Student: The target is a DUF2922 domain-containing protein from Vagococcus salmoninarum: MGTYSYKIIAMLTDGQEVSFNLESNEEIEEVTEFYRKQLAEGALSVVGSSECFVFPTDKIINLAIRNINSCRRRWGC

The starting binder is this nanobody, numbered sequentially along its chain: QVQLVESGGGLVQAGGSLRLSCAASGLTIRYFDLGWFRQAPGKEREFVAAISRGGSTDYADSVKGRFTISRDNSKNTQYLQMNSLKPEDTAVYYCAARRSLNDDGSLYRTYWGQGTQVTVSS

Predicted complex (target, then binder):
């Protein structure tokens, strides 16, 4: 299985942190480039099952990408 | 507008106890999962304890049996009771409140407190 589990964490300018998990066959370098390009286009888009959330790039202080394959906690990775 | 404010930190001898409080304003904790994290100098922030909306708890192995998380929804406050403290518990302790923005659990919003110092001397 080449599947990796990542947690994507965006710190927003209003002091909020938003985060989501991503399952991918891509290594962290490719995932990082994907989000860098998305931010360069003006926003981070998170597509859920019934809604989509869009965070404009100028509202994001930073984006962190963390490999969580070795973490088993529901919260704390 | 949302604020989480920790209190109750300080200096304590090994073997002693402290009770941390985290008072929330601008949100109603009833709808949130709550948690405590800590960060010692030179280390990454680590999970300590969590309590769900439904009251289910989870603890880091290093604190099980010594620490107890609780919530009081009527006071909009969560607590961390820390017993049998050890020097390795020395850290800045942060409270957090998190809720999912969607039903498939794929997106979370988390609010963080500013932190309170706990120092355990030998």
């Amino acid at each position: 299985m080449g599947t990796y589990s990542y947690k994507i964490i965006a710190m927003l300018t209003d002091g909020q942190e938003v985060s989501f998990n991503l399952e991918s066959n891509e290594e962290i370098e490719e995932v990082t480039e994907f989000y860098r390009k998305q931010l360069a286009e003006g926003a981070l888009s998170v597509v859920g099952s019934s809604e989509c959330f869009v965070f404009p790039t100028d509202k994001i202080i930073n984006l962190a990408i963390r490999n969580i394959n070795s973490c088993r906690r529901r919260w704390g990775c | 507008q949302v604020q989480l404010v920790e209190s109750g930190g300080g200096l304590v001898q090994a073997g002693g106890s402290l009770r941390l409080s985290c008072a929330a304003s601008g949100l109603t904790i009833r709808y949130f999962d709550l948690g405590w994290f800590r960060q010692a100098p030179g280390k990454e922030r680590e999970f300590v304890a969590a309590i769900s909306r439904g009251g289910s708890t989870d603890y880091a192995d290093s604190v099980k049996g010594r620490f107890t998380i609780s919530r009081d929804n009527s006071k909009n406050t969560q607590y961390l009771q820390m017993n049998s403290l050890k020097p390795e518990d020395t850290a800045v302790y942060y409270c957090a409140a998190r809720r999912s923005l969607n039903d498939d659990g794929s997106l979370y919003r988390t609010y963080w407190g500013q932190g309170t110092q706990v120092t355990v001397s030998s």

Tutor: Every structure and binding effect here is a computer prediction, not a measurement.

Student: In the first round, does R98K improve binding to the target?

Tutor: No, it's predicted to be roughly neutral. The binder's R98, in CDR3, rests against target W75, and lysine's similarly long side chain does the same. The starting design remains the reference, our best so far.

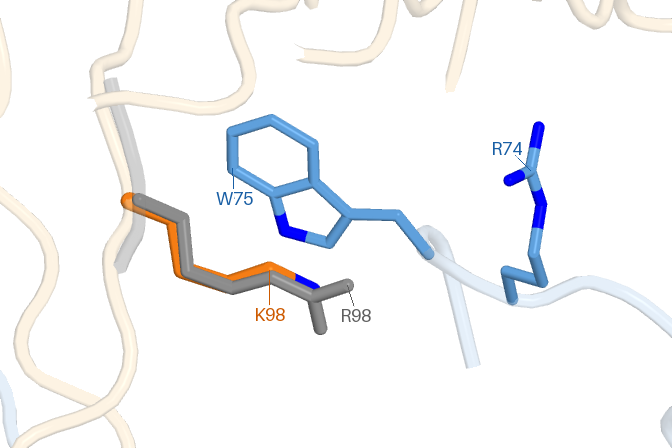
R98K beside target R74 and W75, with the old side chain gray, the new one orange and target residues blue. The close-ups each come from a single predicted structure, whose polar contacts are dashed; the text follows the consensus of the predictions, so the two can differ.

Student: Is the L34I variant going to bind the target worse?

Tutor: No, about equally in the model, so the reference stands. Either isomer at this CDR1 position only grazes target W75.

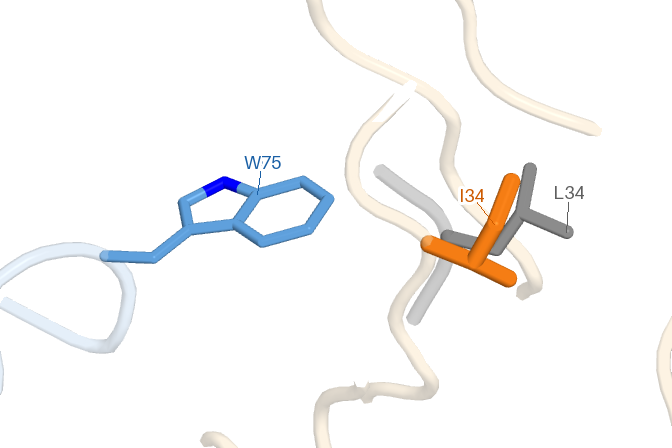
L34I with target W75.

Student: Does D104N strengthen the binder's hold?

Tutor: No, predicted binding stays roughly where it was. D104, in CDR3, hydrogen-bonds to the backbone of target S49, while asparagine hardly reaches that residue. D104 stays, though its bond appears to matter little.

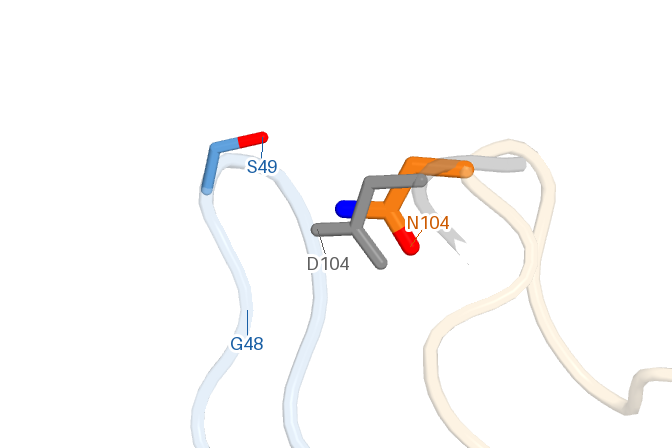
D104N with target G48 and S49.

Student: Would you expect D104P to help this binder engage the target?

Tutor: No, modelled engagement seems unaffected, and the reference is unchanged. Proline gives up the bond to target S49 and makes no lasting contact, further evidence that the bond is dispensable.

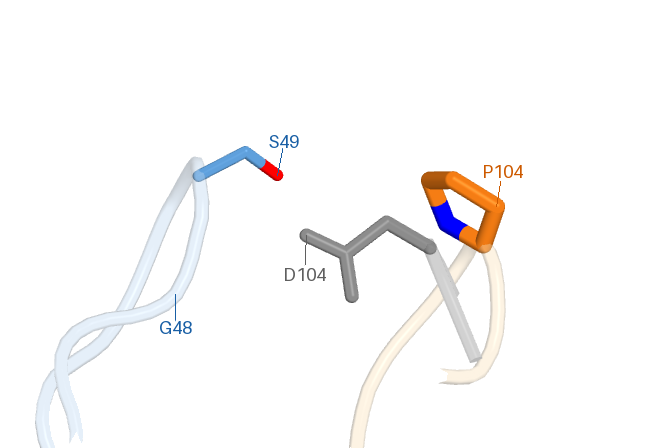
D104P with target G48 and S49.

Student: Could S106F/L107I boost affinity?

Tutor: Yes, it's predicted to, and this CDR3 pair enters the reference. S106 only brushes target S19, F20 and N21, whereas phenylalanine lies against target V46, G48 and F53. Isoleucine keeps L107's contacts with target F20, V46 and F53 and adds V18 and F55. Covering more of this hydrophobic strand surface probably outweighs losing the binder's D104 hydrogen bond, but neither replacement can be credited alone.

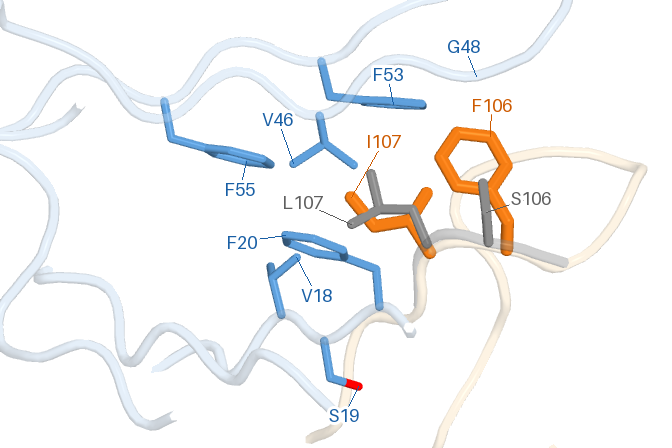
S106F/L107I with target V18, S19, F20, V46, G48, F53 and F55.

Student: Does G35F improve on that reference?

Tutor: No, it's computed to be roughly neutral and isn't kept. In CDR1, phenylalanine presses on target W75, which glycine scarcely meets. Binder S52 and D58 also gain contact with W75, but binder F37 and A96 lose it, and D58 loses its salt bridge to target R73. The gains and losses may cancel.

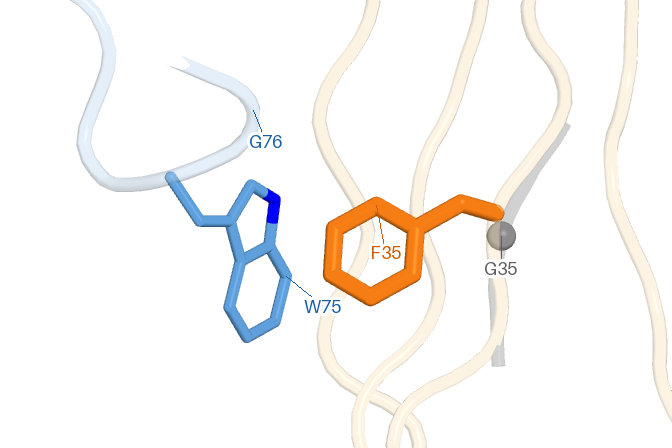
G35F with target W75 and G76.

Student: Is F106Y/I107T going to bind worse?

Tutor: Yes, worse by prediction, so both are dropped. Tyrosine leaves target V46, G48 and F53 and merely skims S19, F20 and N21. Threonine retains target F20 and V46 but loses V18, F53 and F55. Although binder N102 gains contact with target E51, both replacements add hydroxyls, which plausibly suit a greasy patch poorly.

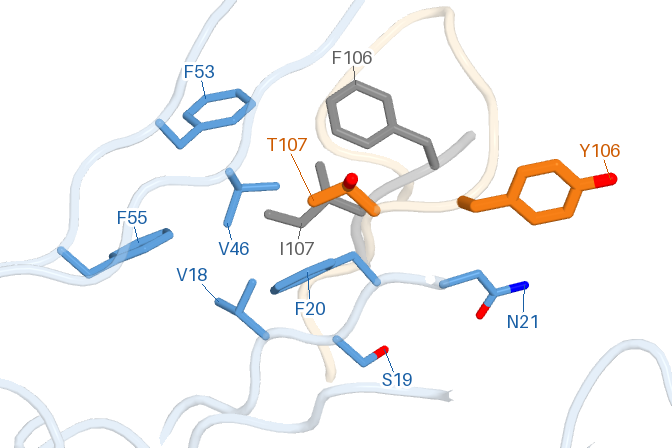
F106Y/I107T with target V18, S19, F20, N21, V46, F53 and F55.

Student: Does T110W strengthen the hold on the target?

Tutor: No, predicted binding gets weaker, and T110 stays. This CDR3 residue shares a backbone-to-backbone hydrogen bond with target E17. Tryptophan keeps it, leans on target E17 and W75, and hydrogen-bonds to S19. However, binder D58 loses its salt bridge to target R73, and binder A96 loses target W75. The large ring may disturb its neighbors' fit.

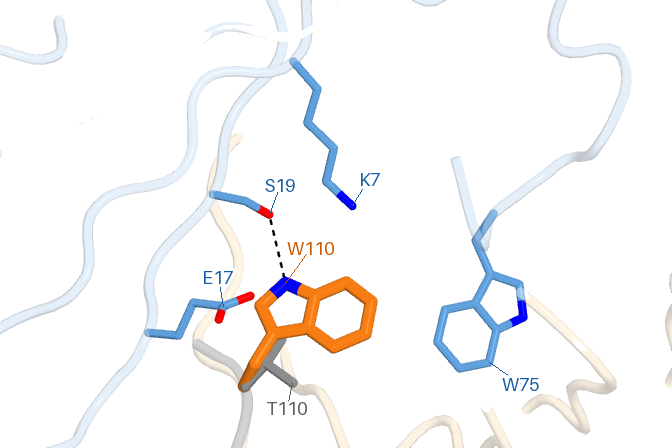
T110W with target K7, E17, S19 and W75.

Student: Would you expect L34W/I107F to help?

Tutor: No, the model says it should hinder engagement, so the reference holds. Like leucine, W34 hardly meets target W75. F107 keeps isoleucine's partners and adds target S19, but binder F106 loses target V46 and binder N102 loses target F53. The ring at 107 may crowd the loop, or tryptophan may strain the nanobody's core; this round can't separate them.

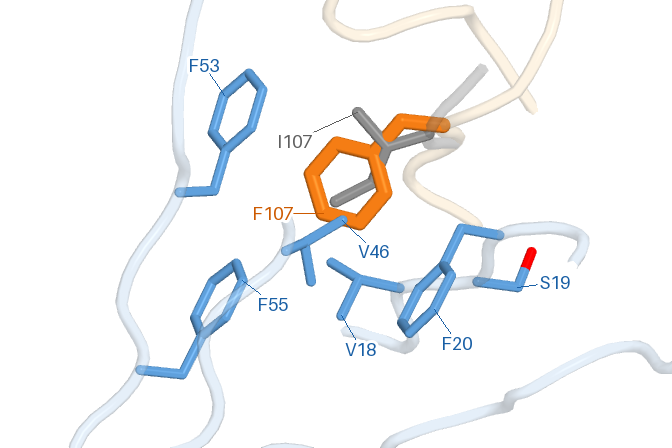
I107F with target V18, S19, F20, V46, F53 and F55.

Student: Could T110F boost binding?

Tutor: No, it's predicted to reduce binding sharply and is discarded. The backbone bond to target E17 survives, and the ring adds packing against target E17 and W75. Yet binder F37 loses W75, and the salt bridge from binder D58 to target R73 breaks again, suggesting that bulk here displaces other contacts.

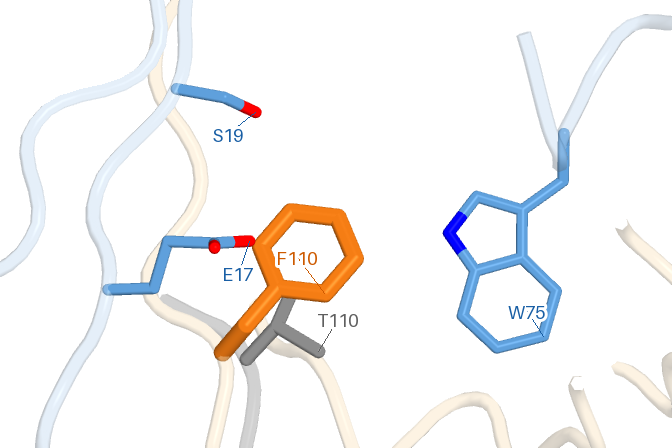
T110F with target E17, S19 and W75.

Student: Does F106W improve binding?

Tutor: Yes, predicted binding improves, and W106 joins the reference. Tryptophan sits against target V46, G48 and F53, just as phenylalanine does. With the same partners, the reason is uncertain, but its broader ring may cover them more fully.

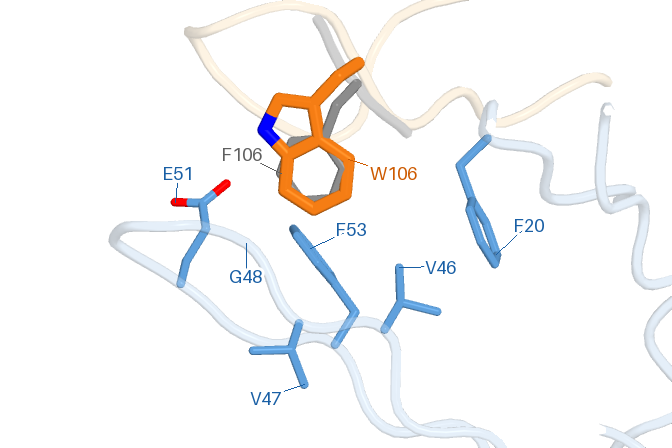
F106W with target F20, V46, V47, G48, E51 and F53.

Student: Is the T110Y variant going to bind worse?

Tutor: Yes, far worse in the model, so threonine remains. Tyrosine preserves the backbone bond to target E17, packs against target E17 and W75, and hydrogen-bonds to W75. Binder R98 also no longer sits near the like charge of target K7. These changes look favorable, so they don't explain the drop, but every aromatic tried here fares poorly.

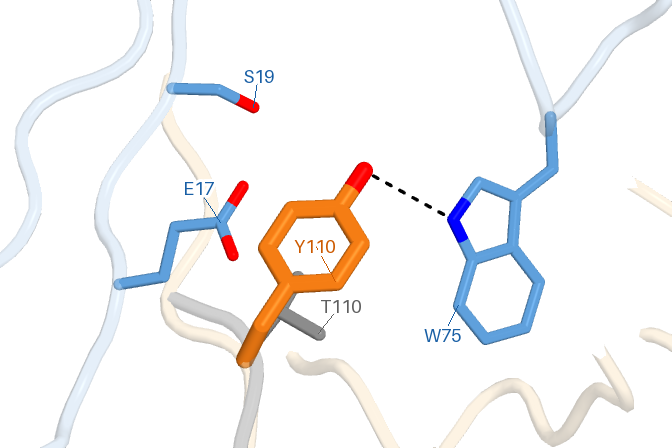
T110Y with target E17, S19 and W75.

Student: Does R98G strengthen the binder's grip?

Tutor: No, computed binding gets weaker, and R98 stays. Glycine removes the positive charge near target K7, but also most of this position's contact with target W75. Binder F37 loses W75 too. Binder Y108 gains target R74 and W75, and binder G105 gains a backbone hydrogen bond to R74, apparently without compensating. Since lysine is tolerated, a long side chain against W75 is probably what counts.

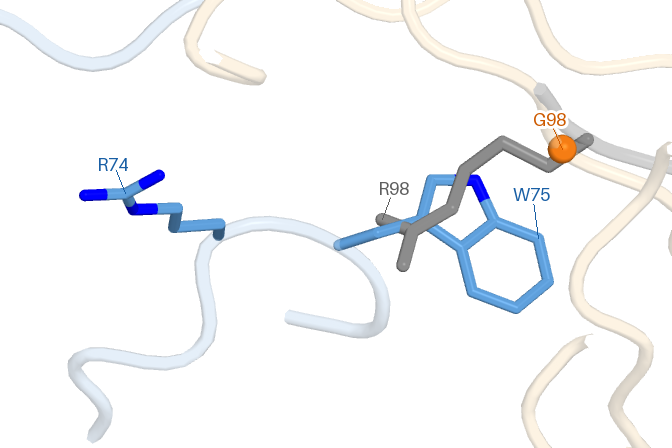
R98G with target R74 and W75.

Student: Would you expect D104R to help engagement?

Tutor: No, it seems unaffected in the prediction, so D104 is retained. In this reference, aspartate only grazes target S50, and arginine only grazes S49 and S50. Binder N102 gains target E51 and binder R98 parts from target K7, to no evident net effect.

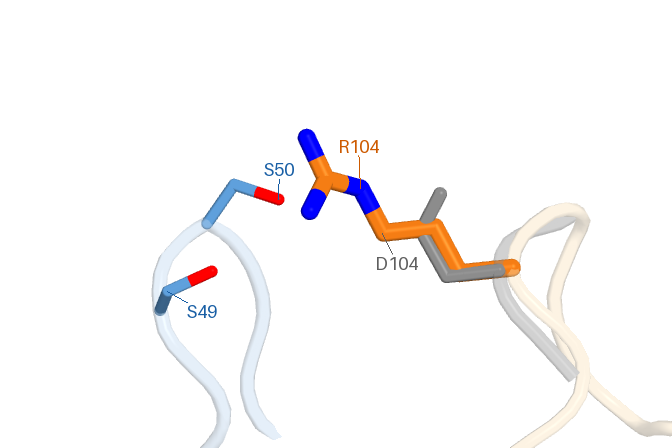
D104R with target S49 and S50.

Student: Could I107H/T110S boost affinity?

Tutor: No, predicted binding falls steeply, and the reference stands. The model can't place this variant reliably, so there are no new contacts to interpret. Putting polar histidine where isoleucine meets the target's hydrophobic patch is a plausible cause, but serine might also loosen the backbone pairing with target E17.

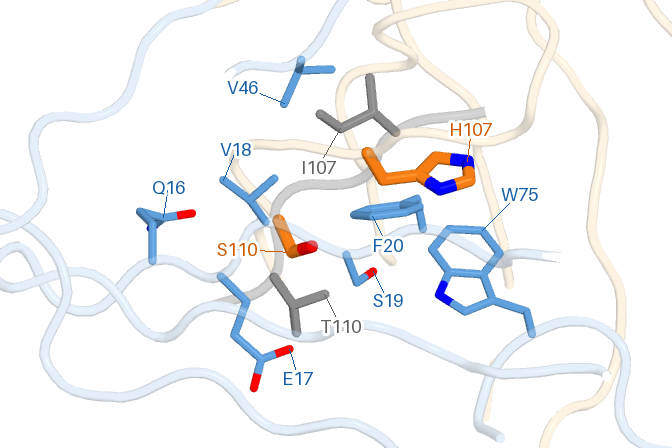
I107H/T110S with target Q16, E17, V18, S19, F20, V46 and W75.

Student: Does N102S improve binding?

Tutor: Yes, according to the prediction, and it's carried forward. Both side chains at this CDR3 position rest against target F53. With serine, binder D103 gains a backbone hydrogen bond to target E51, although binder D103 and D104 now sit close to that like charge. The smaller residue may let the loop settle closer.

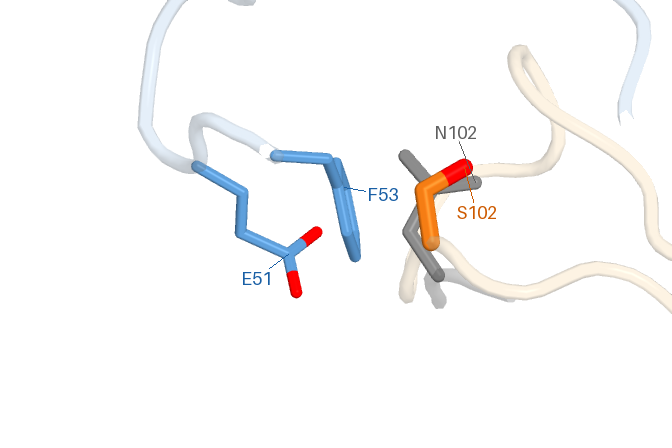
N102S with target E51 and F53.

Student: Is the F32N/D103R variant going to bind worse?

Tutor: No, it's predicted to bind better and becomes the reference. Neither residue at 32, in CDR1, makes a stable target contact. R103, in CDR3, keeps the backbone bond to target E51 while removing a negative charge beside it, and binder Y111 gains target G15. Relief of repulsion is a reasonable explanation, though F32N could contribute indirectly.

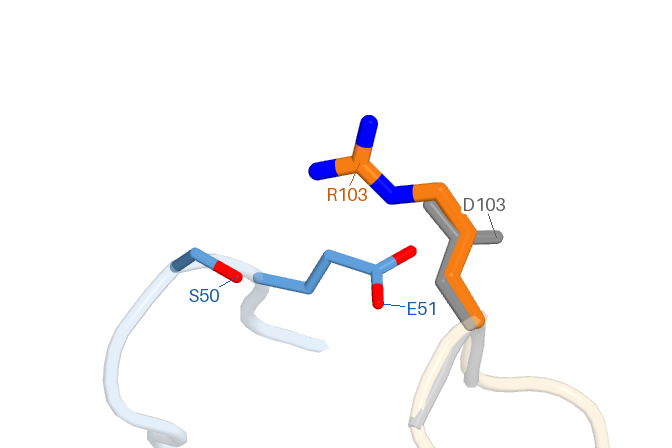
D103R with target S50 and E51.

Student: Which design is best overall?

Tutor: That one, carrying F32N/N102S/D103R/S106W/L107I. It has a confidently modelled interface and is predicted to bind far better than the start: QVQLVESGGGLVQAGGSLRLSCAASGLTIRYNDLGWFRQAPGKEREFVAAISRGGSTDYADSVKGRFTISRDNSKNTQYLQMNSLKPEDTAVYYCAARRSLSRDGWIYRTYWGQGTQVTVSS

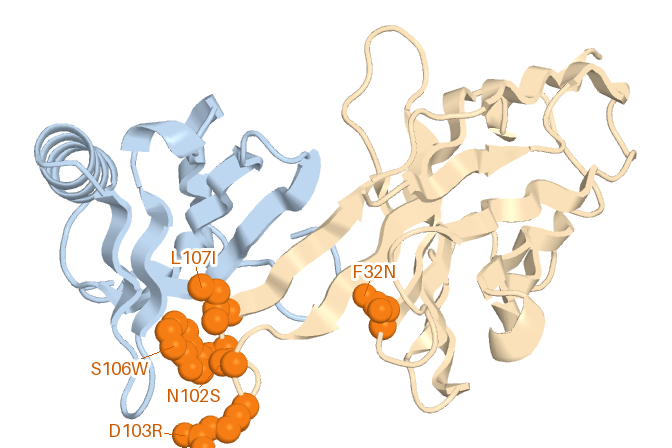
The whole final complex, with the target pale blue, the binder pale orange and side chains that differ from the start as orange spheres.

Student: So what does this target want from a binder?

Tutor: The predictions favor hydrophobic cover over target V18, F20, V46, G48, F53 and F55, best supplied here by tryptophan at binder 106 beside isoleucine at 107. Alongside, binder Y108 and T110 pair their backbones with target S19 and E17, while binder R109, Y111 and W112 meet target G15 through E17. Target W75 nestles among binder D33, F37, A50, A96 and R98, with a long side chain preferred at 98. Near target E51, the favored loop has a small serine at 102 and arginine rather than aspartate at 103, while 104 tolerates varied chemistry.

The predictions argue against aromatics at binder 110 and glycine at 98. They also disfavor polar or aromatic residues at 107, though that evidence comes only from paired replacements. Extra contacts at one position are worth weighing against those lost nearby, especially around target W75.